Client: One aromatic stands out on this target: a phenylalanine on a helix, just before the chain turns into a glycine-rich loop. The target is the terminase small subunit from an unclassified Streptomyces; proteins of this family help viruses package their DNA. The binder is a 68-residue minibinder. Here are the two chains.

Target sequence: MAVKKKVDEYRERLIFQYASAGLGLSPNDLLNIEQAAHHLAEAESLDNRVRRDGVMIEGGNRKGMQVMNPLIEEARKQRTSASALLNRIEIPESAGGTRKLTRSEQNRKNASRRYQ

Starting binder sequence: SNPRRLSAEVLIAAYRYYLRNGGTLDPEGRARIISVTGMSREELREVLSEEKDEDAEEFIDALFAEKQ

Structure prediction before any mutation:
Amino acid sequence: MAVKKKVDEYRERLIFQYASAGLGLSPNDLLNIEQAAHHLAEAESLDNRVRRDGVMIEGGNRKGMQVMNPLIEEARKQRTSASALLNRIEIPESAGGTRKLTRSEQNRKNASRRYQ
Amino acid sequence: SNPRRLSAEVLIAAYRYYLRNGGTLDPEGRARIISVTGMSREELREVLSEEKDEDAEEFIDALFAEKQ
């Protein structure tokens, strides 16, 4: 499958979206975007295969048994990997945006509230 | 990497996406792309010199367009 053209399309879309939002992208941000684009292109390829083969497919050792297409979960894993990379691209806080708490910070805050 | 080179990479990516999506940019997106790249018309032409000239000039004009 010629995934490289799709990778370029996802990379360019992401760069356009960040630039049109006014974000200056560092070299590390561009590397993260490229890797995310690879994951997104793969996820789309897997979705296309699911569309062709079906959400439910014949199961392994029994004729007529239906199981969920395992490529659905693989596509989800690819999108999760892309999201993790893109979450590393921070929005400048000096631009008036509210910084989101990390998972660790959220858990600490919840724990301290418990003893008040 | 060189900040000019980084801006050129961003500009080329934005241009290719613009073409792929039918040449639509809202005025706020245009202003932000100019701000992020920090380039003049001449610099934009140089960066896009290996792309199709008529499409590149249309994009550059769209970036600098003001409501008349």

What surrounds that phenylalanine?

Consultant: It is the target's F16, and three binder residues pack on it in the starting design: Y17 from helix 1, L25 from a loop and I33 from helix 2. Around it, the binder's helix 1 runs along a charged stretch of the target. Binder E9 forms a salt bridge with target R11, while binder R16 and R20 both pair with target E12. Binder A13 packs on target E12 and I15, V10 on I15, and L6 on S26 and L30. On helix 2, binder R32 hydrogen-bonds to the backbone of target S20 and packs on S20, A21 and G22, and V36 packs on G22.

None of these binders has been made or tested; structures and binding effects alike are computed. The starting design is the first baseline.

Client: Take the first design, with mutations E9R+R32M+V36I. How does it compare?

Consultant: It is predicted to bind worse, so the baseline stays. In the baseline, E9 pairs with target R11, R32 holds the backbone of target S20, and V36 packs on target G22. The model gives no trustworthy placement for the three new side chains, so their contacts can't be read. One likely factor is charge: R9 would put a positive side chain near the positive R11. The three mutations came together, so the loss can't be assigned to any one.

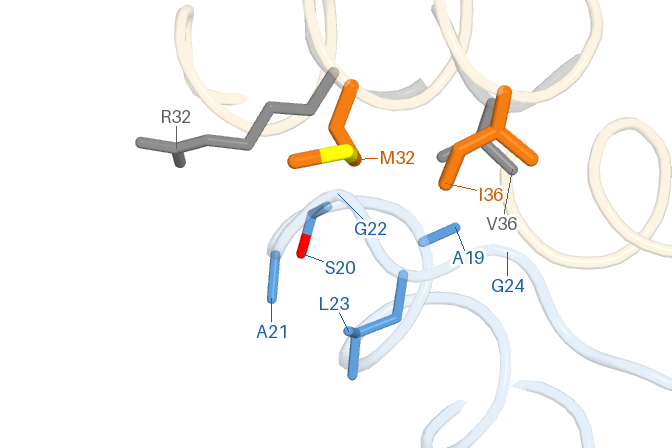
Close-up of R32M and V36I, with the old side chains in gray, the new ones in orange and the target's A19, S20, A21, G22, L23 and G24 in blue. The close-ups each come from a single predicted structure, whose polar contacts are dashed; only those that persist from model to model count as bonds in the text.

Client: And Y17M+R32L+I33W?

Consultant: Also predicted to bind worse; nothing is carried forward. Y17 packs on target E12, R13 and F16, and I33 on target F16, A19 and S20, so two of the three positions touch the central aromatic. The third, R32, supplies the hydrogen bond to the backbone of S20. Leucine has no polar group to make that bond, which may contribute. The new side chains have no reliable modelled position, and the shares of M17, L32 and W33 remain unknown.

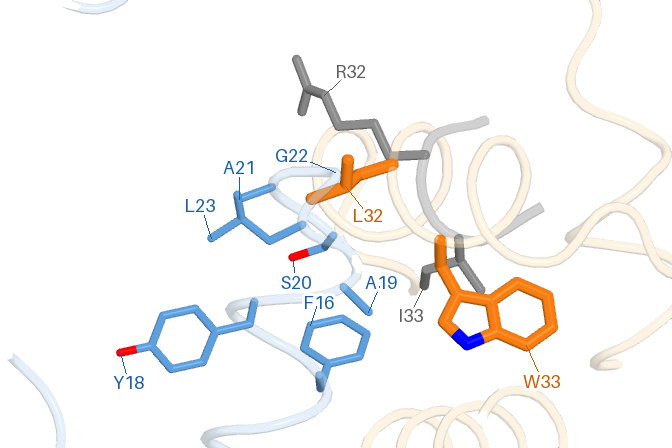
Close-up of R32L and I33W beside the target's F16, A19, S20, A21 and G22.

Client: Now a single mutation, V10I, on helix 1. Does the extra carbon matter?

Consultant: Hardly: this design is predicted to bind about as well as the baseline, which is kept. V10 packs on target I15. I10 keeps that contact and also reaches target L25. Both side chains are greasy and similar in size, so the site probably accepts either one. The added contact brings no clear predicted gain.

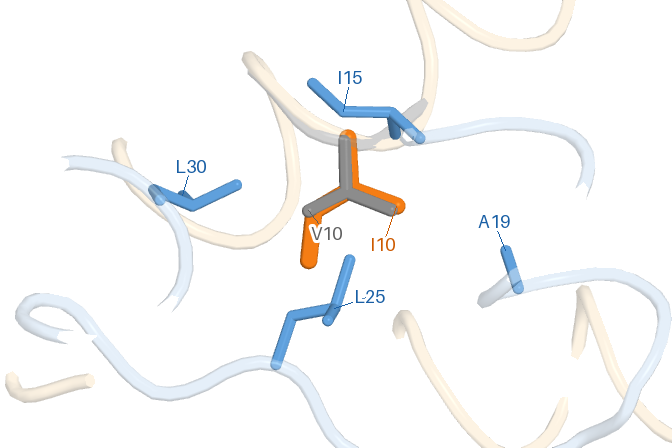
Close-up of V10I with the target's I15, A19, L25 and L30.

Client: L6K is next, near the start of the same helix.

Consultant: Predicted to bind worse, and the baseline is unchanged. L6 packs on target S26 and L30. K6 can't be placed with confidence, so no replacement contact can be claimed. The likely problem is polarity: a charged lysine is a poor substitute for a greasy side chain next to L30.

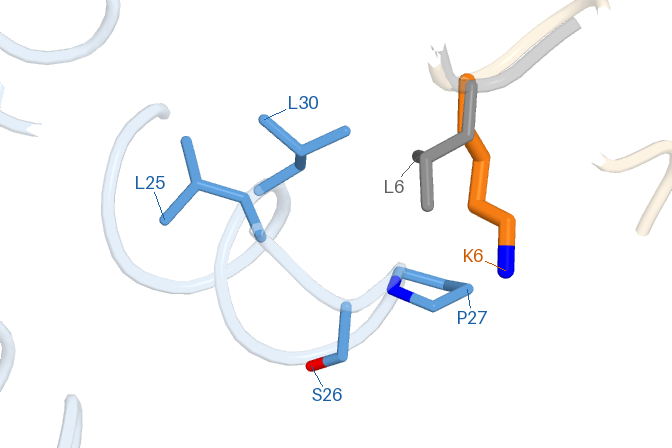
Close-up of L6K with the target's L25, S26, P27 and L30.

Client: What happens with S1N+Y17F+I33T?

Consultant: This design is predicted to bind worse than the baseline, which again stays. S1 only grazes target P27. Y17 and I33 do more, both packing against target F16. Threonine is smaller and more polar than isoleucine, so T33 may fill the greasy surface around F16 and A19 less well. That is only a possibility, because the modelled positions are uncertain and this combination doesn't separate the three effects.

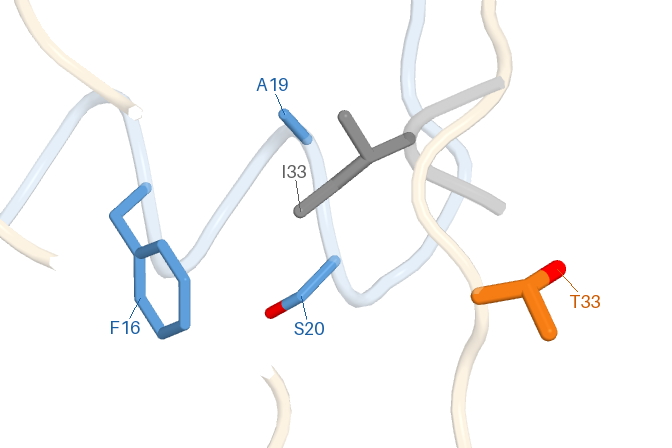
Close-up of I33T with the target's F16, A19 and S20.

Client: And E9D+A14S+R20Q, three more on helix 1?

Consultant: Worse again by prediction, with no change of baseline. E9 pairs with target R11, A14 just brushes target F16, and R20 packs on target E9 and forms a salt bridge with target E12. Q20 has no charge, so it can't keep that salt bridge, a plausible part of the loss. D9 keeps its negative charge but is one carbon shorter. With no dependable placement for the new side chains, the blame can't be divided.

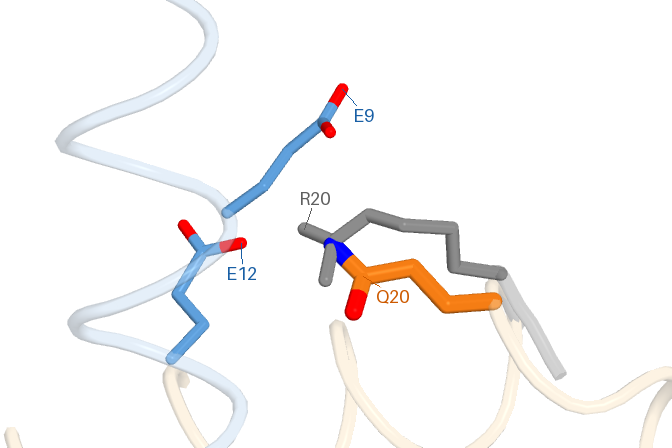
Close-up of R20Q with the target's E9 and E12.

Client: R16F swaps a charged side chain for an aromatic one. How does that design do?

Consultant: It is predicted to bind worse, so R16 remains in the baseline. That arginine packs on target E12 and forms a salt bridge with it. Phenylalanine carries no charge and can't replace the salt bridge, which probably explains much of the drop. Where F16 of the binder would settle is unclear in the model.

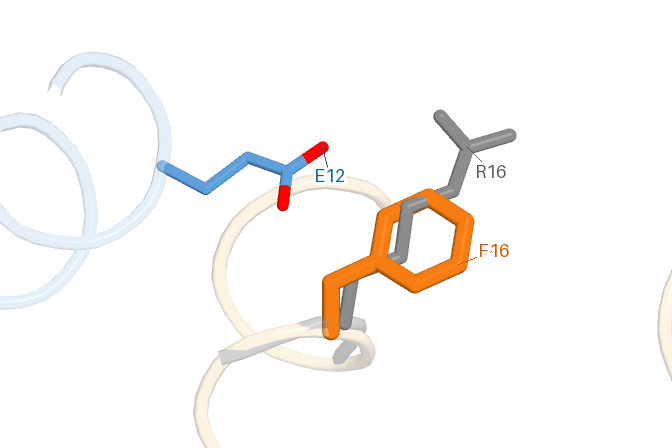
Close-up of R16F on the binder, with the target's E12.

Client: Then E9H, this time with nothing else altered.

Consultant: The prediction is worse binding, and the baseline keeps E9. Here the result belongs to position 9 alone. The glutamate's partner is target R11, a positive residue. Histidine lacks the negative charge needed for that salt bridge, so losing the pairing is the likely cause. The model doesn't settle on a position for H9.

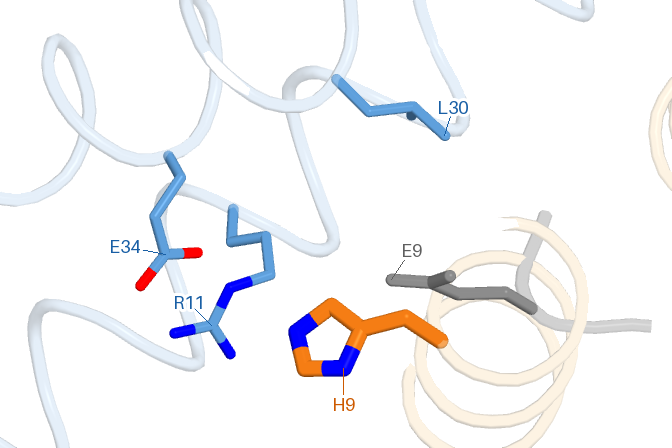
Close-up of E9H with the target's R11, L30 and E34.

Client: R32N, also alone. Asparagine is shorter and has no charge.

Consultant: This one is predicted to bind far better, and it becomes the new baseline. N32 keeps every contact listed for R32: the hydrogen bond to the backbone of target S20, and packing on S20, A21 and G22. The binder's pose shifts, and A14 now packs on target F16. The retained contacts don't explain so large a gain. A compact, neutral, polar side chain may simply suit this spot better than a long charged one.

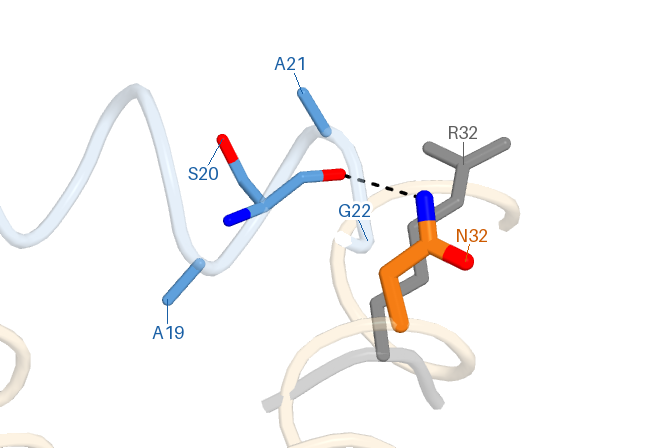
Close-up of R32N with the target's A19, S20, A21 and G22.

Client: With N32 in place, what does A13Y do?

Consultant: It is predicted to bind far worse, so A13 stays. The alanine packs on target E12 and I15, in the middle of helix 1's contact surface. Tyrosine is much larger, and the likeliest reading is that there isn't room for it. The model has no confident position for Y13.

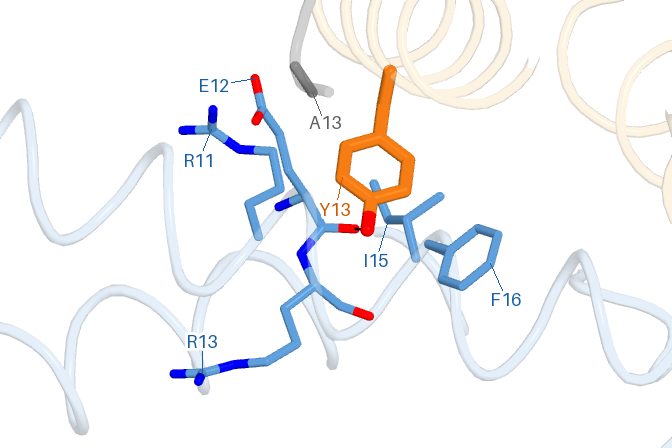
Close-up of A13Y with the target's R11, E12, R13, I15 and F16.

Client: Y17F removes only a hydroxyl group. Does the binder miss it?

Consultant: Apparently not: predicted binding is about the same, and the baseline keeps Y17. Tyrosine and phenylalanine both pack on target E12, R13 and F16. The shared aromatic ring probably does most of the work here, with the hydroxyl adding little.

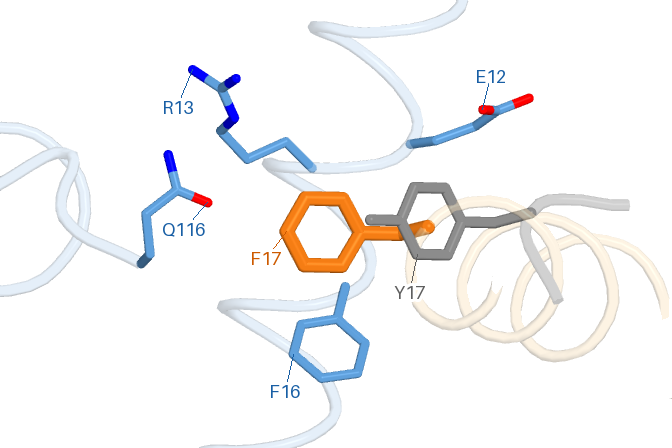
Close-up of Y17F with the target's E12, R13, F16 and Q116.

Client: Back to position 6, with L6V.

Consultant: This design is predicted to bind better, and V6 joins N32 in the baseline. The leucine packed on target S26 and L30; the valine packs on P27 and L30. The site stays greasy while the side chain gets smaller, which may fit better. The contacts alone don't show why it should win, since A14 also loses its packing on target F16.

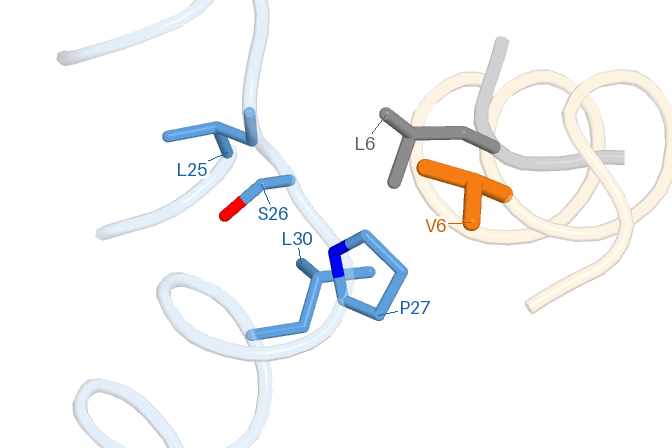
Close-up of L6V with the target's L25, S26, P27 and L30.

Client: What about E9K+A13L+N32D on that baseline?

Consultant: Far worse, according to the prediction, and all three mutations are dropped. In the baseline, E9 packs on target R11 and L30 and pairs with R11, A13 packs on E12 and I15, and N32 holds the backbone of S20. K9 would bring a positive charge towards the positive R11, a probable source of trouble. L13 is bulkier than alanine, and D32 adds a negative charge. None of the three has a reliable modelled position, and their separate costs are unknown.

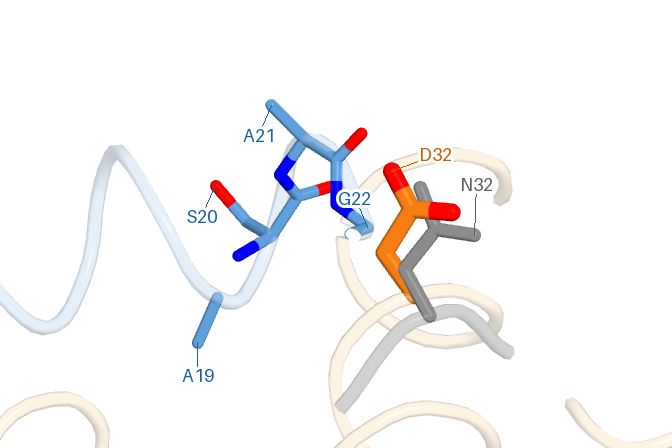
Close-up of N32D with the target's A19, S20, A21 and G22.

Client: A13K would put a positive charge near the target's E12. Does that help?

Consultant: No, it is predicted to bind far worse, and the baseline holds. A13 packs on target E12 and I15. An opposite charge nearby might sound attractive, but lysine is also much longer than alanine. Since tyrosine alone at this position also fares far worse, size is the more likely common problem. K13 has no clear place in the model.

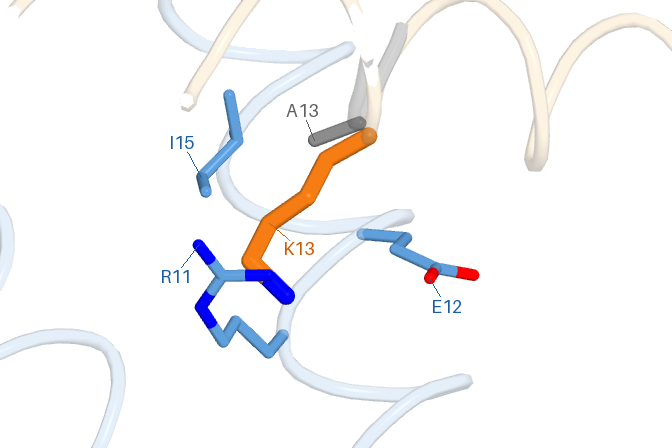
Close-up of A13K with the target's R11, E12 and I15.

Client: Next, P3Q+A14T+I34L together.

Consultant: They are predicted to bind better, and all three enter the baseline. The clearest change is at position 14: the alanine only brushed target F16, while T14 packs on both I15 and F16. Q3 makes a slight touch on target L25, where P3 had no steady contact. Neither I34 nor L34 steadily contacts the target. T14's added packing is a reasonable candidate for the gain, but the mutations weren't separated.

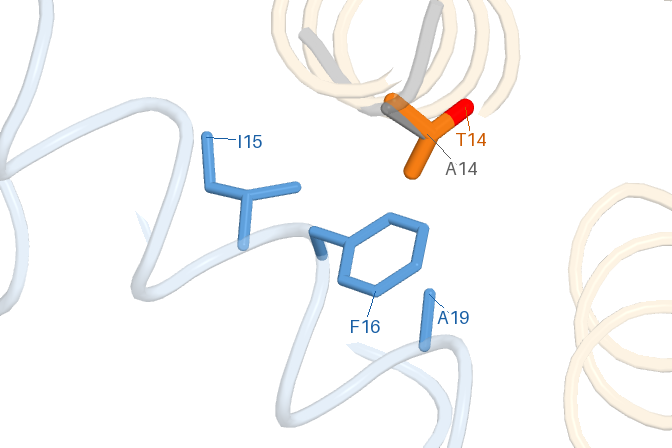
Close-up of A14T with the target's I15, F16 and A19.

Client: Does Y17F behave differently on this newer baseline?

Consultant: It doesn't; predicted binding is again about the same, and Y17 is kept. The contacts with target E12, R13 and F16 are the same for both residues. As before, the hydroxyl seems dispensable, while the ring is common to both.

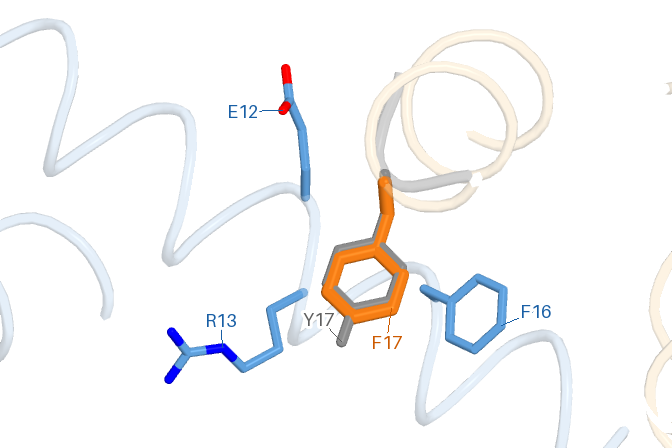
Close-up of Y17F on the later baseline, with the target's E12, R13 and F16.

Client: Which design ends up as the overall best?

Consultant: The one carrying P3Q+L6V+A14T+R32N+I34L. It is predicted to bind far better than the starting design, and its modelled interface is confident.

Final binder sequence: SNQRRVSAEVLIATYRYYLRNGGTLDPEGRANILSVTGMSREELREVLSEEKDEDAEEFIDALFAEKQ

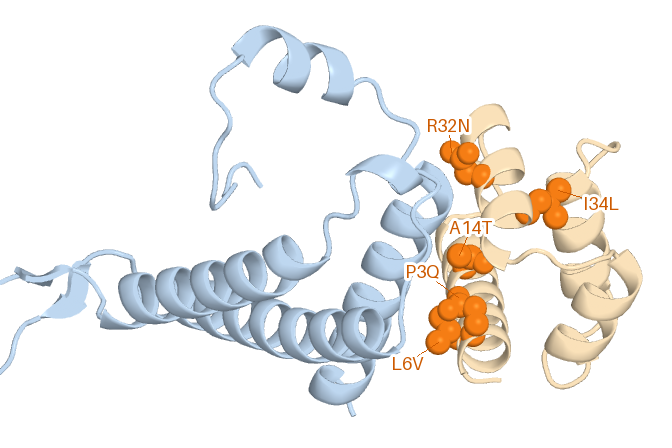
The whole final complex, with the target in pale blue, the binder in pale orange and the side chains that differ from the start as orange spheres.

Client: So what does this target want from a binder?

Consultant: The predictions favor a binder helix that matches the target's charges. Position 9 favors glutamate, facing target R11; histidine alone is worse, and the designs with arginine, lysine or aspartate there also lose, though alongside other mutations. Position 16 favors arginine, paired with target E12. R20 forms salt bridges with target E9 and E12 in the final design, but its replacement was only seen in a combination.

Between those charges, keep position 13 small. Tyrosine and lysine are each far worse alone, and leucine appears in a far worse combination. Position 10 accepts valine or isoleucine against target I15. Position 6 needs a greasy side chain near P27 and L30: valine is favored over leucine, and lysine is disfavored.

Around target F16, keep an aromatic at position 17, where tyrosine and phenylalanine are equivalent. I33 and L25 also pack there, and T14 may help. Replacements for I33 lost only in company, so its importance is less certain.

On helix 2, asparagine at position 32 is the strongest single lesson. It is neutral, compact and able to hydrogen-bond to the backbone of S20. Arginine is far less favored, and methionine, leucine and aspartate all appear in losing combinations. Avoid bulk at position 13, lost charge at 9 and 16, and a charged side chain at 6.